Designing a minibinder against bis(5'-nucleosyl)-tetraphosphatase

The target is the asymmetrical bis(5'-nucleosyl)-tetraphosphatase of Faecalibacterium: MKRDNTVAERKQFAMQYEKSCGAVIYTVQNGTRFYLVEQMQKGHVSLCKGHVEKDETELQTAEREIREETGLDVEFVEGFRKTIAYSPRMDCMKTVVLFLAYAEHTDARAQEEEVRAIQWLPFENAVEALTFDSTREILRQADAFLNG

The starting design is a minibinder of 65 residues: LIFENPNEDDDEEPVLKKLKEKKGSAKLTFEVLKSKEYKGYILEIYVEFDDNDDIISISGEIYKK

Structure prediction before any mutation:
């Protein structure tokens, strides 16, 4: 007899909410677009993003996090804003808002506490390097947006 | 809005494995893969989003499979 399938064993589980903002960052060299990806100290490859701080707008967060993680100054492209939602750990749901940003100067420096290395990669290599399907899809949408 | 597999913060194995997704903003169901207390349990997360895709309510239930 399976006792473990009863409703009596259901418990409330406390959940937290987090929000981060960042961007797909690109540059153009010799007519080719390159996208910035970050190899994280934790071992995955992601886009630049970080937590919203008190009283920041989404764009203020994205600009600050880009400077903190990469040292880059960027120009945001109007009309591109995408959202991902996921569970980064068992007790948390997180949203990430991603904009599209152009970097004229590409001298990026990784913020070593969280980011191991930064790479500029052409589209197909950047998609392959990203660990998660959701970030790959956002990158595809960004590349399509810039082509269109 | 894109829902992805959880565990961006995991080292090599995900903490949760998504078992079912009900599209929209209502319910996500996961199997817990790593936990001292809840390994093998089912975690259900109920989420509501506003028009800007911000979470406006969140709750969870957990039970043994």
């Amino acid at each position: 007899m399976k006792r473990d399938n009863t409703v009596a064993e259901r418990k409330q589980f406390a959940m937290q909410y987090e929000k981060s903002c960042g961007a797909v960052i690109y540059t153009v060299q010799n007519g080719t677009r390159f996208y910035l990806v970050e190899q994280m100290q934790k071992g995955h490859v992601s886009l630049c993003k970080g937590h919203v701080e008190k009283d920041e707008t989404e764009l203020q967060t994205a600009e600050r996090e880009i400077r903190e993680e990469t040292g880059l100054d960027v120009e945001f492209v109007e009309g591109f804003r995408k959202t991902i939602a996921y569970s980064p750990r068992m007790d948390c749901m997180k949203t990430v808002v991603l904009f599209l940003a152009y970097a004229e100067h590409t001298d990026a420096r990784a913020q070593e506490e969280e980011v191991r290395a930064i790479q500029w990669l052409p589209f197909e290599n950047a998609v392959e390097a990203l660990t998660f399907d959701s970030t790959r899809e956002i990158l595809r949408q960004a590349d399509a947006f810039l082509n269109g | 809005l894109i829902f992805e597999n959880p565990n961006e913060d995991d080292d090599e194995e995900p903490v949760l494995k998504k078992l079912k997704e009900k599209k929209g903003s209502a319910k996500l169901t996961f199997e817990v893969l790593k936990s001292k207390e809840y390994k093998g349990y089912i975690l259900e997360i109920y989420v509501e989003f506003d028009d800007n895709d911000d979470i406006i309510s969140i709750s969870g239930e957990i039970y043994k499979k």

The binder pairs its backbone with the target's in two places. Its first strand runs along target T83 and A85, near a helix bearing S134, E137 and I138, and its fifth strand follows a target loop at K11 and F13. The site also includes the target's aromatic Y86 and F132, methionines M15, M90 and M93, and basic R10, K19 and R81.

All structures and binding effects here are computed, not measured, and may be mistaken. Each mutant is built on the best design so far, the working design, and compared with it.

We begin with I2L + N7S + G60K. Binder I2, in the first strand, makes backbone hydrogen bonds to target T83 and A85 and rests against the helix. The binder's loop residue N7 grazes target S87, P88 and F132, and its G60, in the fifth strand, pairs with the backbone of target F13. Predicted binding is far weaker, and the mutant cannot be placed reliably on the target. A lysine may not fit where glycine lets two backbones meet, but the three substitutions cannot be separated.

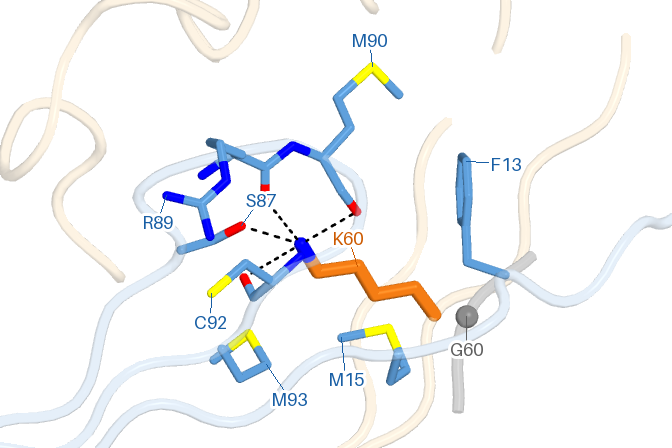
Binder G60K near target F13, M15, M90 and M93, with the old side chain in gray, the new one in orange and target residues in blue. In every panel, a dashed line is a polar contact in that particular model; the text counts only contacts that most of the models share.

In P6K + G60F + Y63W, the same glycine changes along with binder P6, a loop residue touching target S87, and binder Y63, which lies against target R10. This mutant comes out far behind in the prediction. There is no dependable bound arrangement to inspect, but the result fits the idea that position 60 has little room for a side chain, whether charged or aromatic.

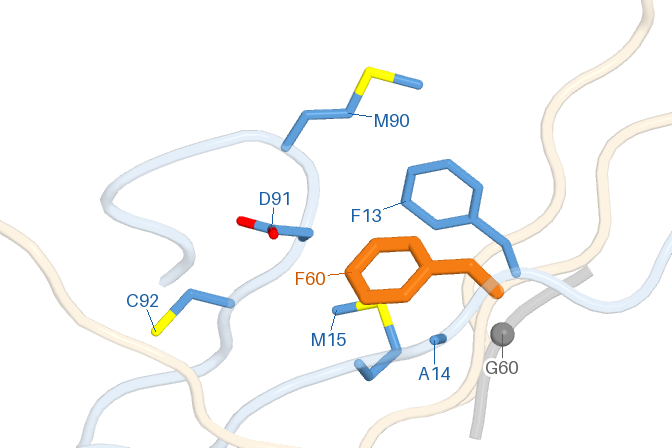
Binder G60F near target F13, M15 and M90, with the mutant overlaid on the earlier design's pose.

P6R alone replaces the proline beside target S87 with a long, positively charged side chain. The modelled interaction gets stronger, and this becomes the working design. Binder R6 lies against target Y86 and F132 and hydrogen-bonds to Y86. Arginine's flat guanidinium group suits aromatic rings, which may explain the gain. Removing proline may also let the loop settle differently: binder E13, P14 and F30 gain contacts with target P88, M90 and S87 respectively, while binder E8, L16 and L28 lose some packing.

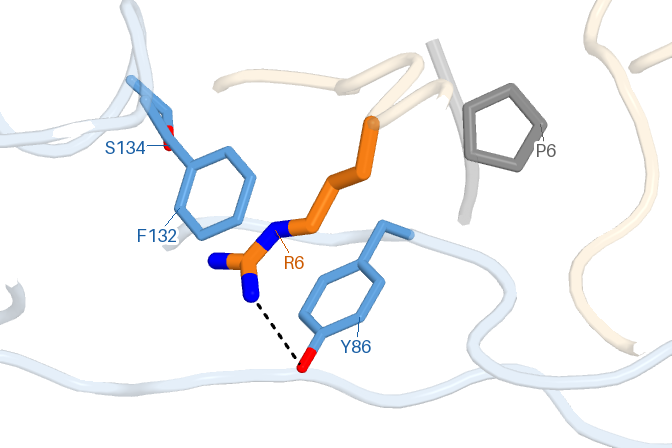
Binder P6R beside target Y86, F132 and S134, with the old binder overlaid on the new pose.

Next comes L1M + R6L + P14F. Binder L1 touches target T83, binder R6 sits on the aromatic pair, and binder P14, in the second strand, meets target S87, R89 and M90. Computed binding goes up, and all three substitutions are carried forward. Binder M1 extends along target T83, I84 and A85, while L6 and F14 keep their predecessors' partners, although leucine cannot make arginine's hydrogen bond. Binder E8 now hydrogen-bonds to target Y86 and pairs with the backbone of P88. Fuller nonpolar packing is a plausible cause, though no single substitution can take the credit.

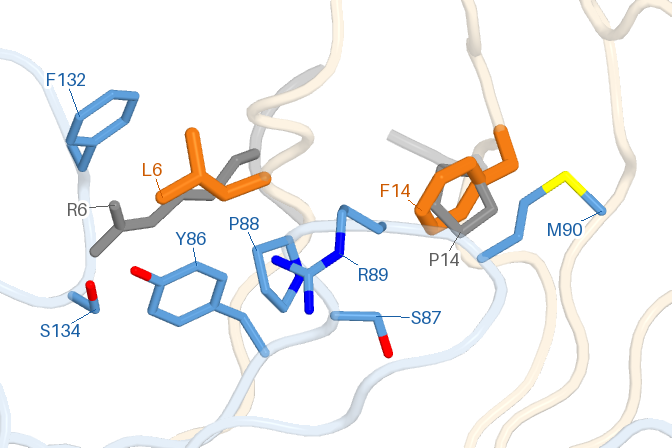
Binder R6L and P14F with target Y86, S87, R89, M90 and F132.

Y63F removes the hydroxyl from a fifth-strand tyrosine that now touches target A8 and R10. Predicted binding is about the same, so the working design keeps tyrosine. Phenylalanine still lies against target R10, suggesting that the hydroxyl and the contact with A8 add little.

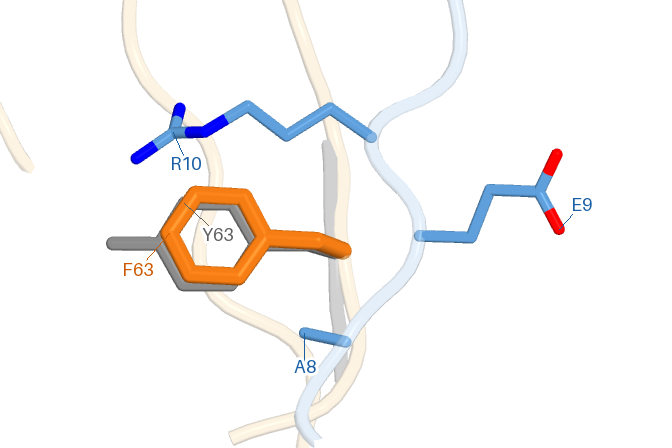
Binder Y63F beside target A8, E9 and R10.

L6R puts arginine back where leucine rests on target Y86 and F132. The mutant is a better predicted binder and becomes the working design. Arginine touches the same rings, this time without a hydrogen bond, so its shape or charge may be what counts. Elsewhere, binder D54 gains a salt bridge to target R81, and binder V47 and I58 reach target M93 and Y17, while binder M1, I2 and N52 shed some contacts. Since leucine is the poorer choice here, the earlier triple mutant probably owes its gain to L1M, P14F or both.

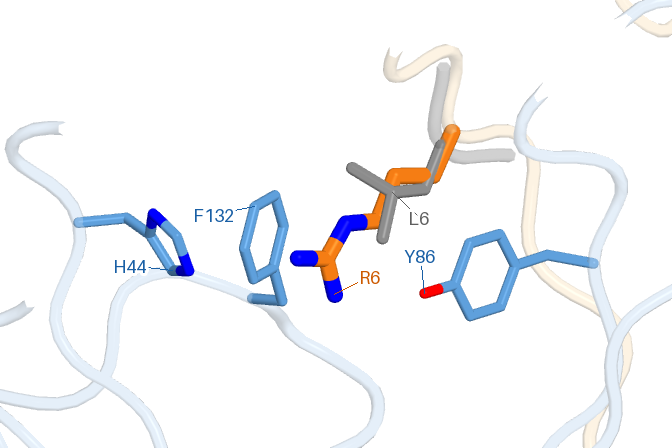
Binder L6R with target H44, Y86 and F132.

Consider I2L + E8W + K64R. Binder I2 pairs with the target strand and touches target E137, binder E8 holds target Y86 and P88 from its loop, and binder K64 only brushes target A8. Computed binding goes down sharply, and no trustworthy complex emerges. Disturbing the first strand and the following loop together could be responsible, but there are no contacts to test that against.

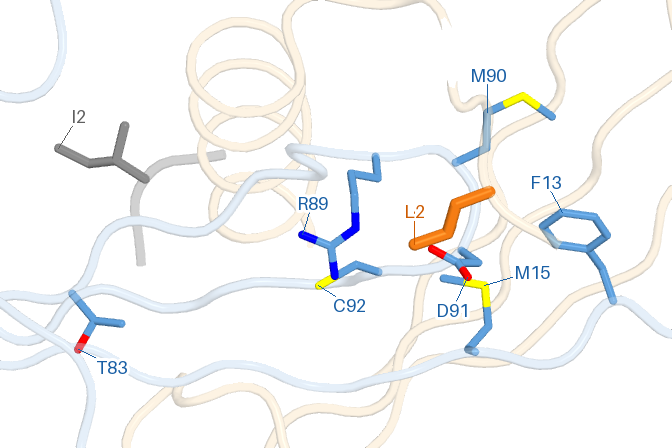
Binder I2L, with the mutant overlaid on the earlier design's pose and target F13, M15, T83 and M90 drawn.

M1L + E8W + G60V changes the binder methionine lying on target T83 and A85, the glutamate bonded to target Y86 and P88, and the glycine paired with target F13. The modelled interaction gets much weaker, leaving the binder's position uncertain. Lysine, phenylalanine and valine at position 60 have each accompanied this kind of result. That suggests a need for glycine, although other substitutions are present every time.

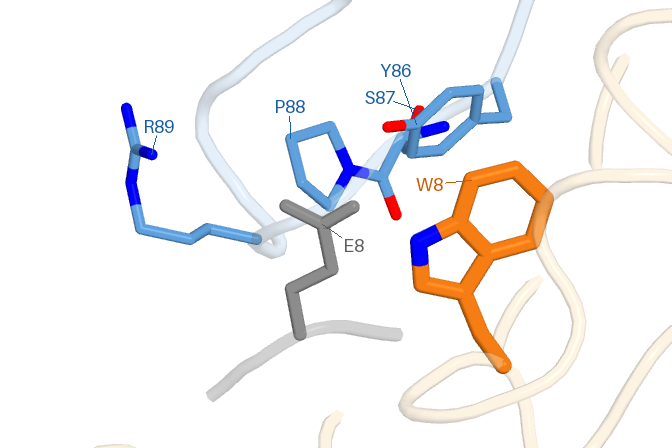
Binder E8W near target Y86, S87, P88 and R89, with the mutant overlaid on the earlier design's pose.

E44Q neutralizes a fourth-strand glutamate that forms a salt bridge with target R10. The mutant comes out roughly level in the prediction and is not kept. Glutamine hydrogen-bonds to the same arginine, so a neutral polar partner appears sufficient, perhaps because binder E61 still supplies a negative charge there.

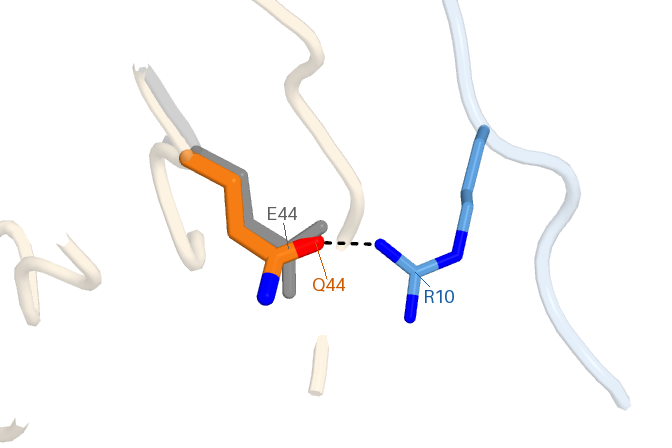
Binder E44Q beside target R10.

D54N makes a similar change in a binder loop, where aspartate bridges to target K19 and R81 but also sits near the negative target E58. Computed binding hardly moves, and aspartate stays. Asparagine gives up the salt bridges and hydrogen-bonds to target K19. The lost attraction may be balanced by relief from the repulsion.

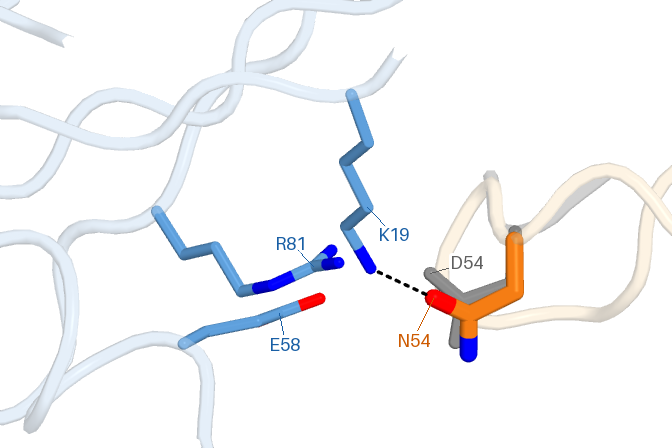
Binder D54N among target K19, E58 and R81.

I62N puts a polar side chain in the fifth strand, where isoleucine pairs with the backbone of target K11 and leans on K11 and F13. The modelled interaction is essentially unchanged, as is the working design. Asparagine preserves the backbone pairing and the contact with target F13, and binder E61 picks up target Q12. The backbone seems to matter more here than a nonpolar side chain.

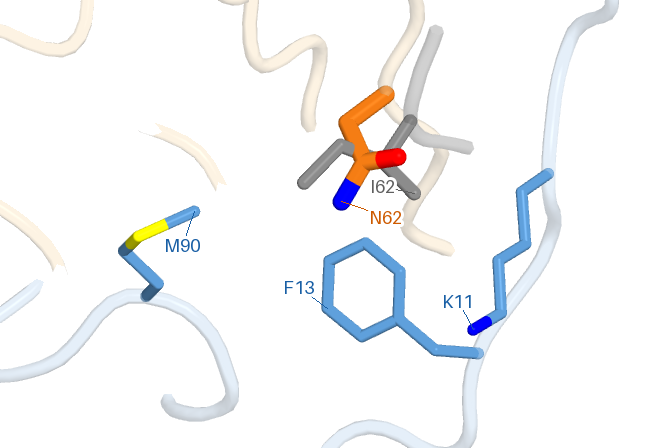
Binder I62N with target K11, F13 and M90.

R6K keeps the positive charge against target Y86 and F132 but changes the group that carries it. Predicted binding is weaker, so arginine remains. Lysine reaches both rings, yet its compact amine probably covers them less well than a flat guanidinium. The salt bridge from binder D54 to target R81 also disappears, though D54N suggests that this need not be costly.

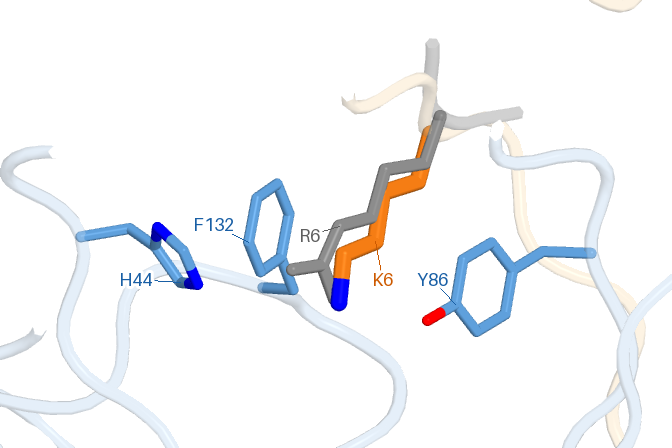
Binder R6K with target H44, Y86 and F132.

M1T + E8W + E61W alters three separate places: binder M1 on target T83 and A85, binder E8 on target Y86 and P88, and the salt bridge from binder E61 to target R10. The result is a poorer predicted binder and is set aside. Binder T1 still lies along the target strand, and W61 spreads over target R10, K11 and Q12. Binder W8 touches target P88 but loses the hydrogen bonds to Y86 and P88. The added bulk apparently does not repay the lost polar interactions.

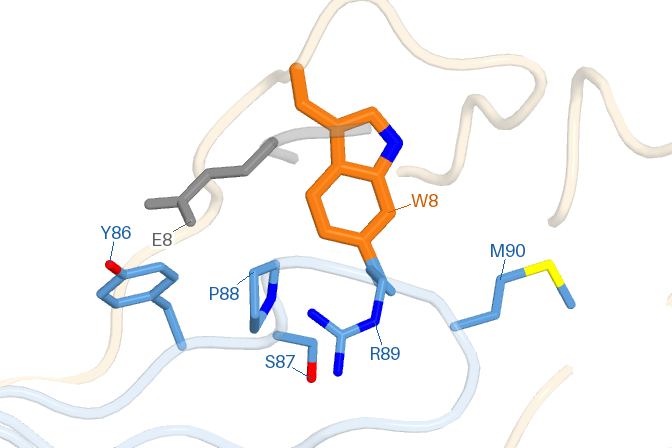
Binder E8W beside target Y86, S87, P88, R89 and M90.

In F30L + I45V + E61N, every side chain gets smaller. Binder F30, in the third strand, skims target S87, binder I45, in the fourth, contacts target M15 and M93, and binder E61 pairs its charge with target R10. This mutant comes out behind in the prediction. Binder L30 remains marginal, V45 and nearby V47 both lose target M93, and N61 makes only glancing contact with the target loop. Thinner methionine packing, the missing salt bridge or both could account for the decline.

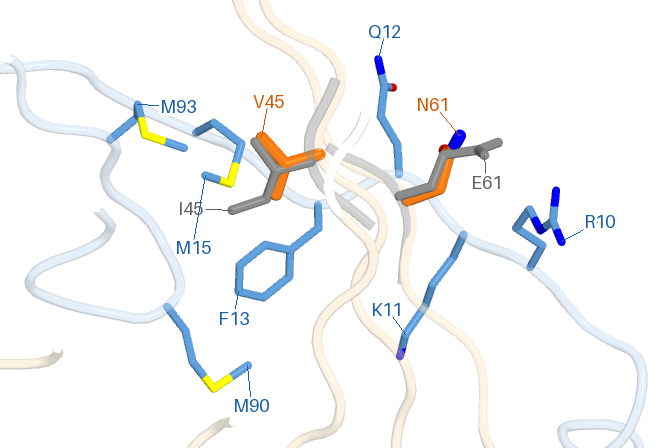
Binder I45V and E61N with target R10, F13, M15 and M93.

I2L + R6I + F14Y changes the binder isoleucine paired with target T83 and A85, the arginine on target Y86 and F132, and the phenylalanine against target S87, R89 and M90. Predicted binding is much weaker. New hydrogen bonds do form, from binder I6 to the backbone of target S87 and from binder Y14 to the backbone of target S87 through R89. However, binder L2 no longer pairs with target T83, and binder E8 and E12 lose their bonds to the backbone of target P88 and M90. The new bonds seem to come at the expense of a better arrangement along this edge.

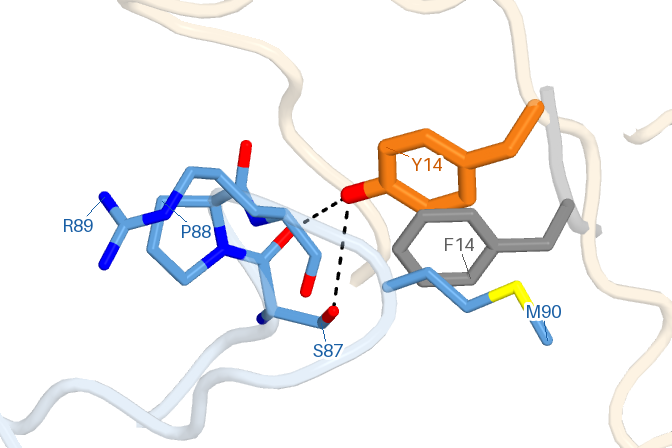
Binder F14Y near target S87, P88, R89 and M90, with the old binder overlaid on the new pose.

Now take V32L + S35M + K64I. Binder V32, in the third strand, rests on target M90, which the binder's loop residue S35 scarcely reaches, and binder K64 grazes target A8. Computed binding goes down. Binder M35 gains contact with target M90, but L32 largely loses it, and I64 has no consistent partner. The methionine contact may be a poor exchange for valine's fit, although the contacts do not settle the cause.

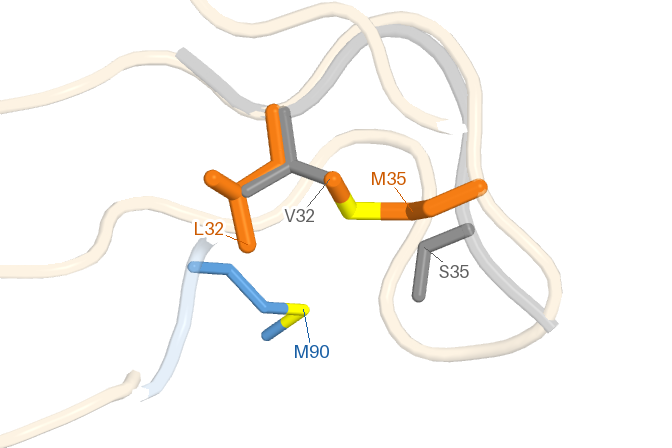
Binder V32L and S35M around target M90.

I2L + R6Q + V32I revisits the binder's strand pairing at target T83 and A85, its arginine on the aromatic pair and its valine on target M90. The modelled interaction gets weaker, and the working design stands. Binder L2 keeps the pairing and touches target I84, S134, E137 and I138, while binder Q6 and I32 retain the old partners, so these contacts do not explain the loss. Replacing arginine is a reasonable suspect, given how leucine and lysine fare at that position.

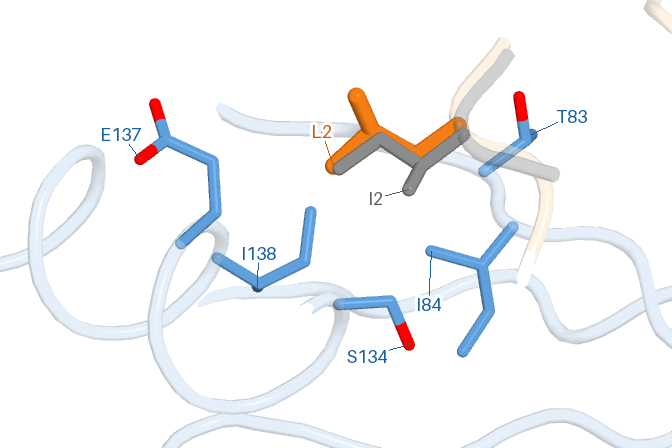
Binder I2L with target T83, I84, S134, E137 and I138.

The best design overall carries L1M + P6R + P14F. It is a far better predicted binder than the starting design, and its interface is modelled with confidence.

Its sequence is: MIFENRNEDDDEEFVLKKLKEKKGSAKLTFEVLKSKEYKGYILEIYVEFDDNDDIISISGEIYKK

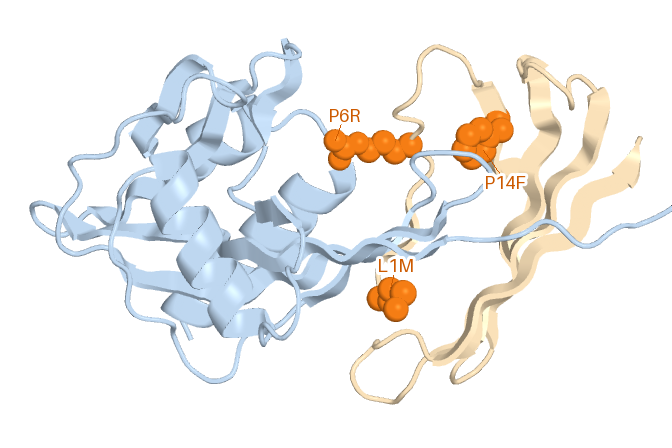
The whole final complex, with the target in pale blue, the binder in pale orange and the side chains that differ from the start as orange spheres.

Against this target, the predictions favor a binder that preserves backbone pairing on both sides, from binder I2 and E4 to target T83 and A85, and from binder G60 and I62 to target F13 and K11. The clearest side-chain preference is arginine at binder position 6, against target Y86 and F132, where it outperforms proline, leucine and lysine in single substitutions. Methionine at binder position 1 and phenylalanine at 14 are favored as a pair. With less certainty, the predictions support keeping binder E8 for its hydrogen bonds, E61 for its salt bridge to target R10, and the branched nonpolar V32 and I45 against the target's methionines.

Binder positions 44 and 54 each accept a neutral amide, 62 accepts asparagine, and 63 does without its hydroxyl, all with little predicted effect. The substitutions to avoid, besides replacing R6, are a side chain at binder position 60, leucine at 2 and tryptophan at 8. Every mutant carrying one of these three is a poorer predicted binder, though none of them is tested alone.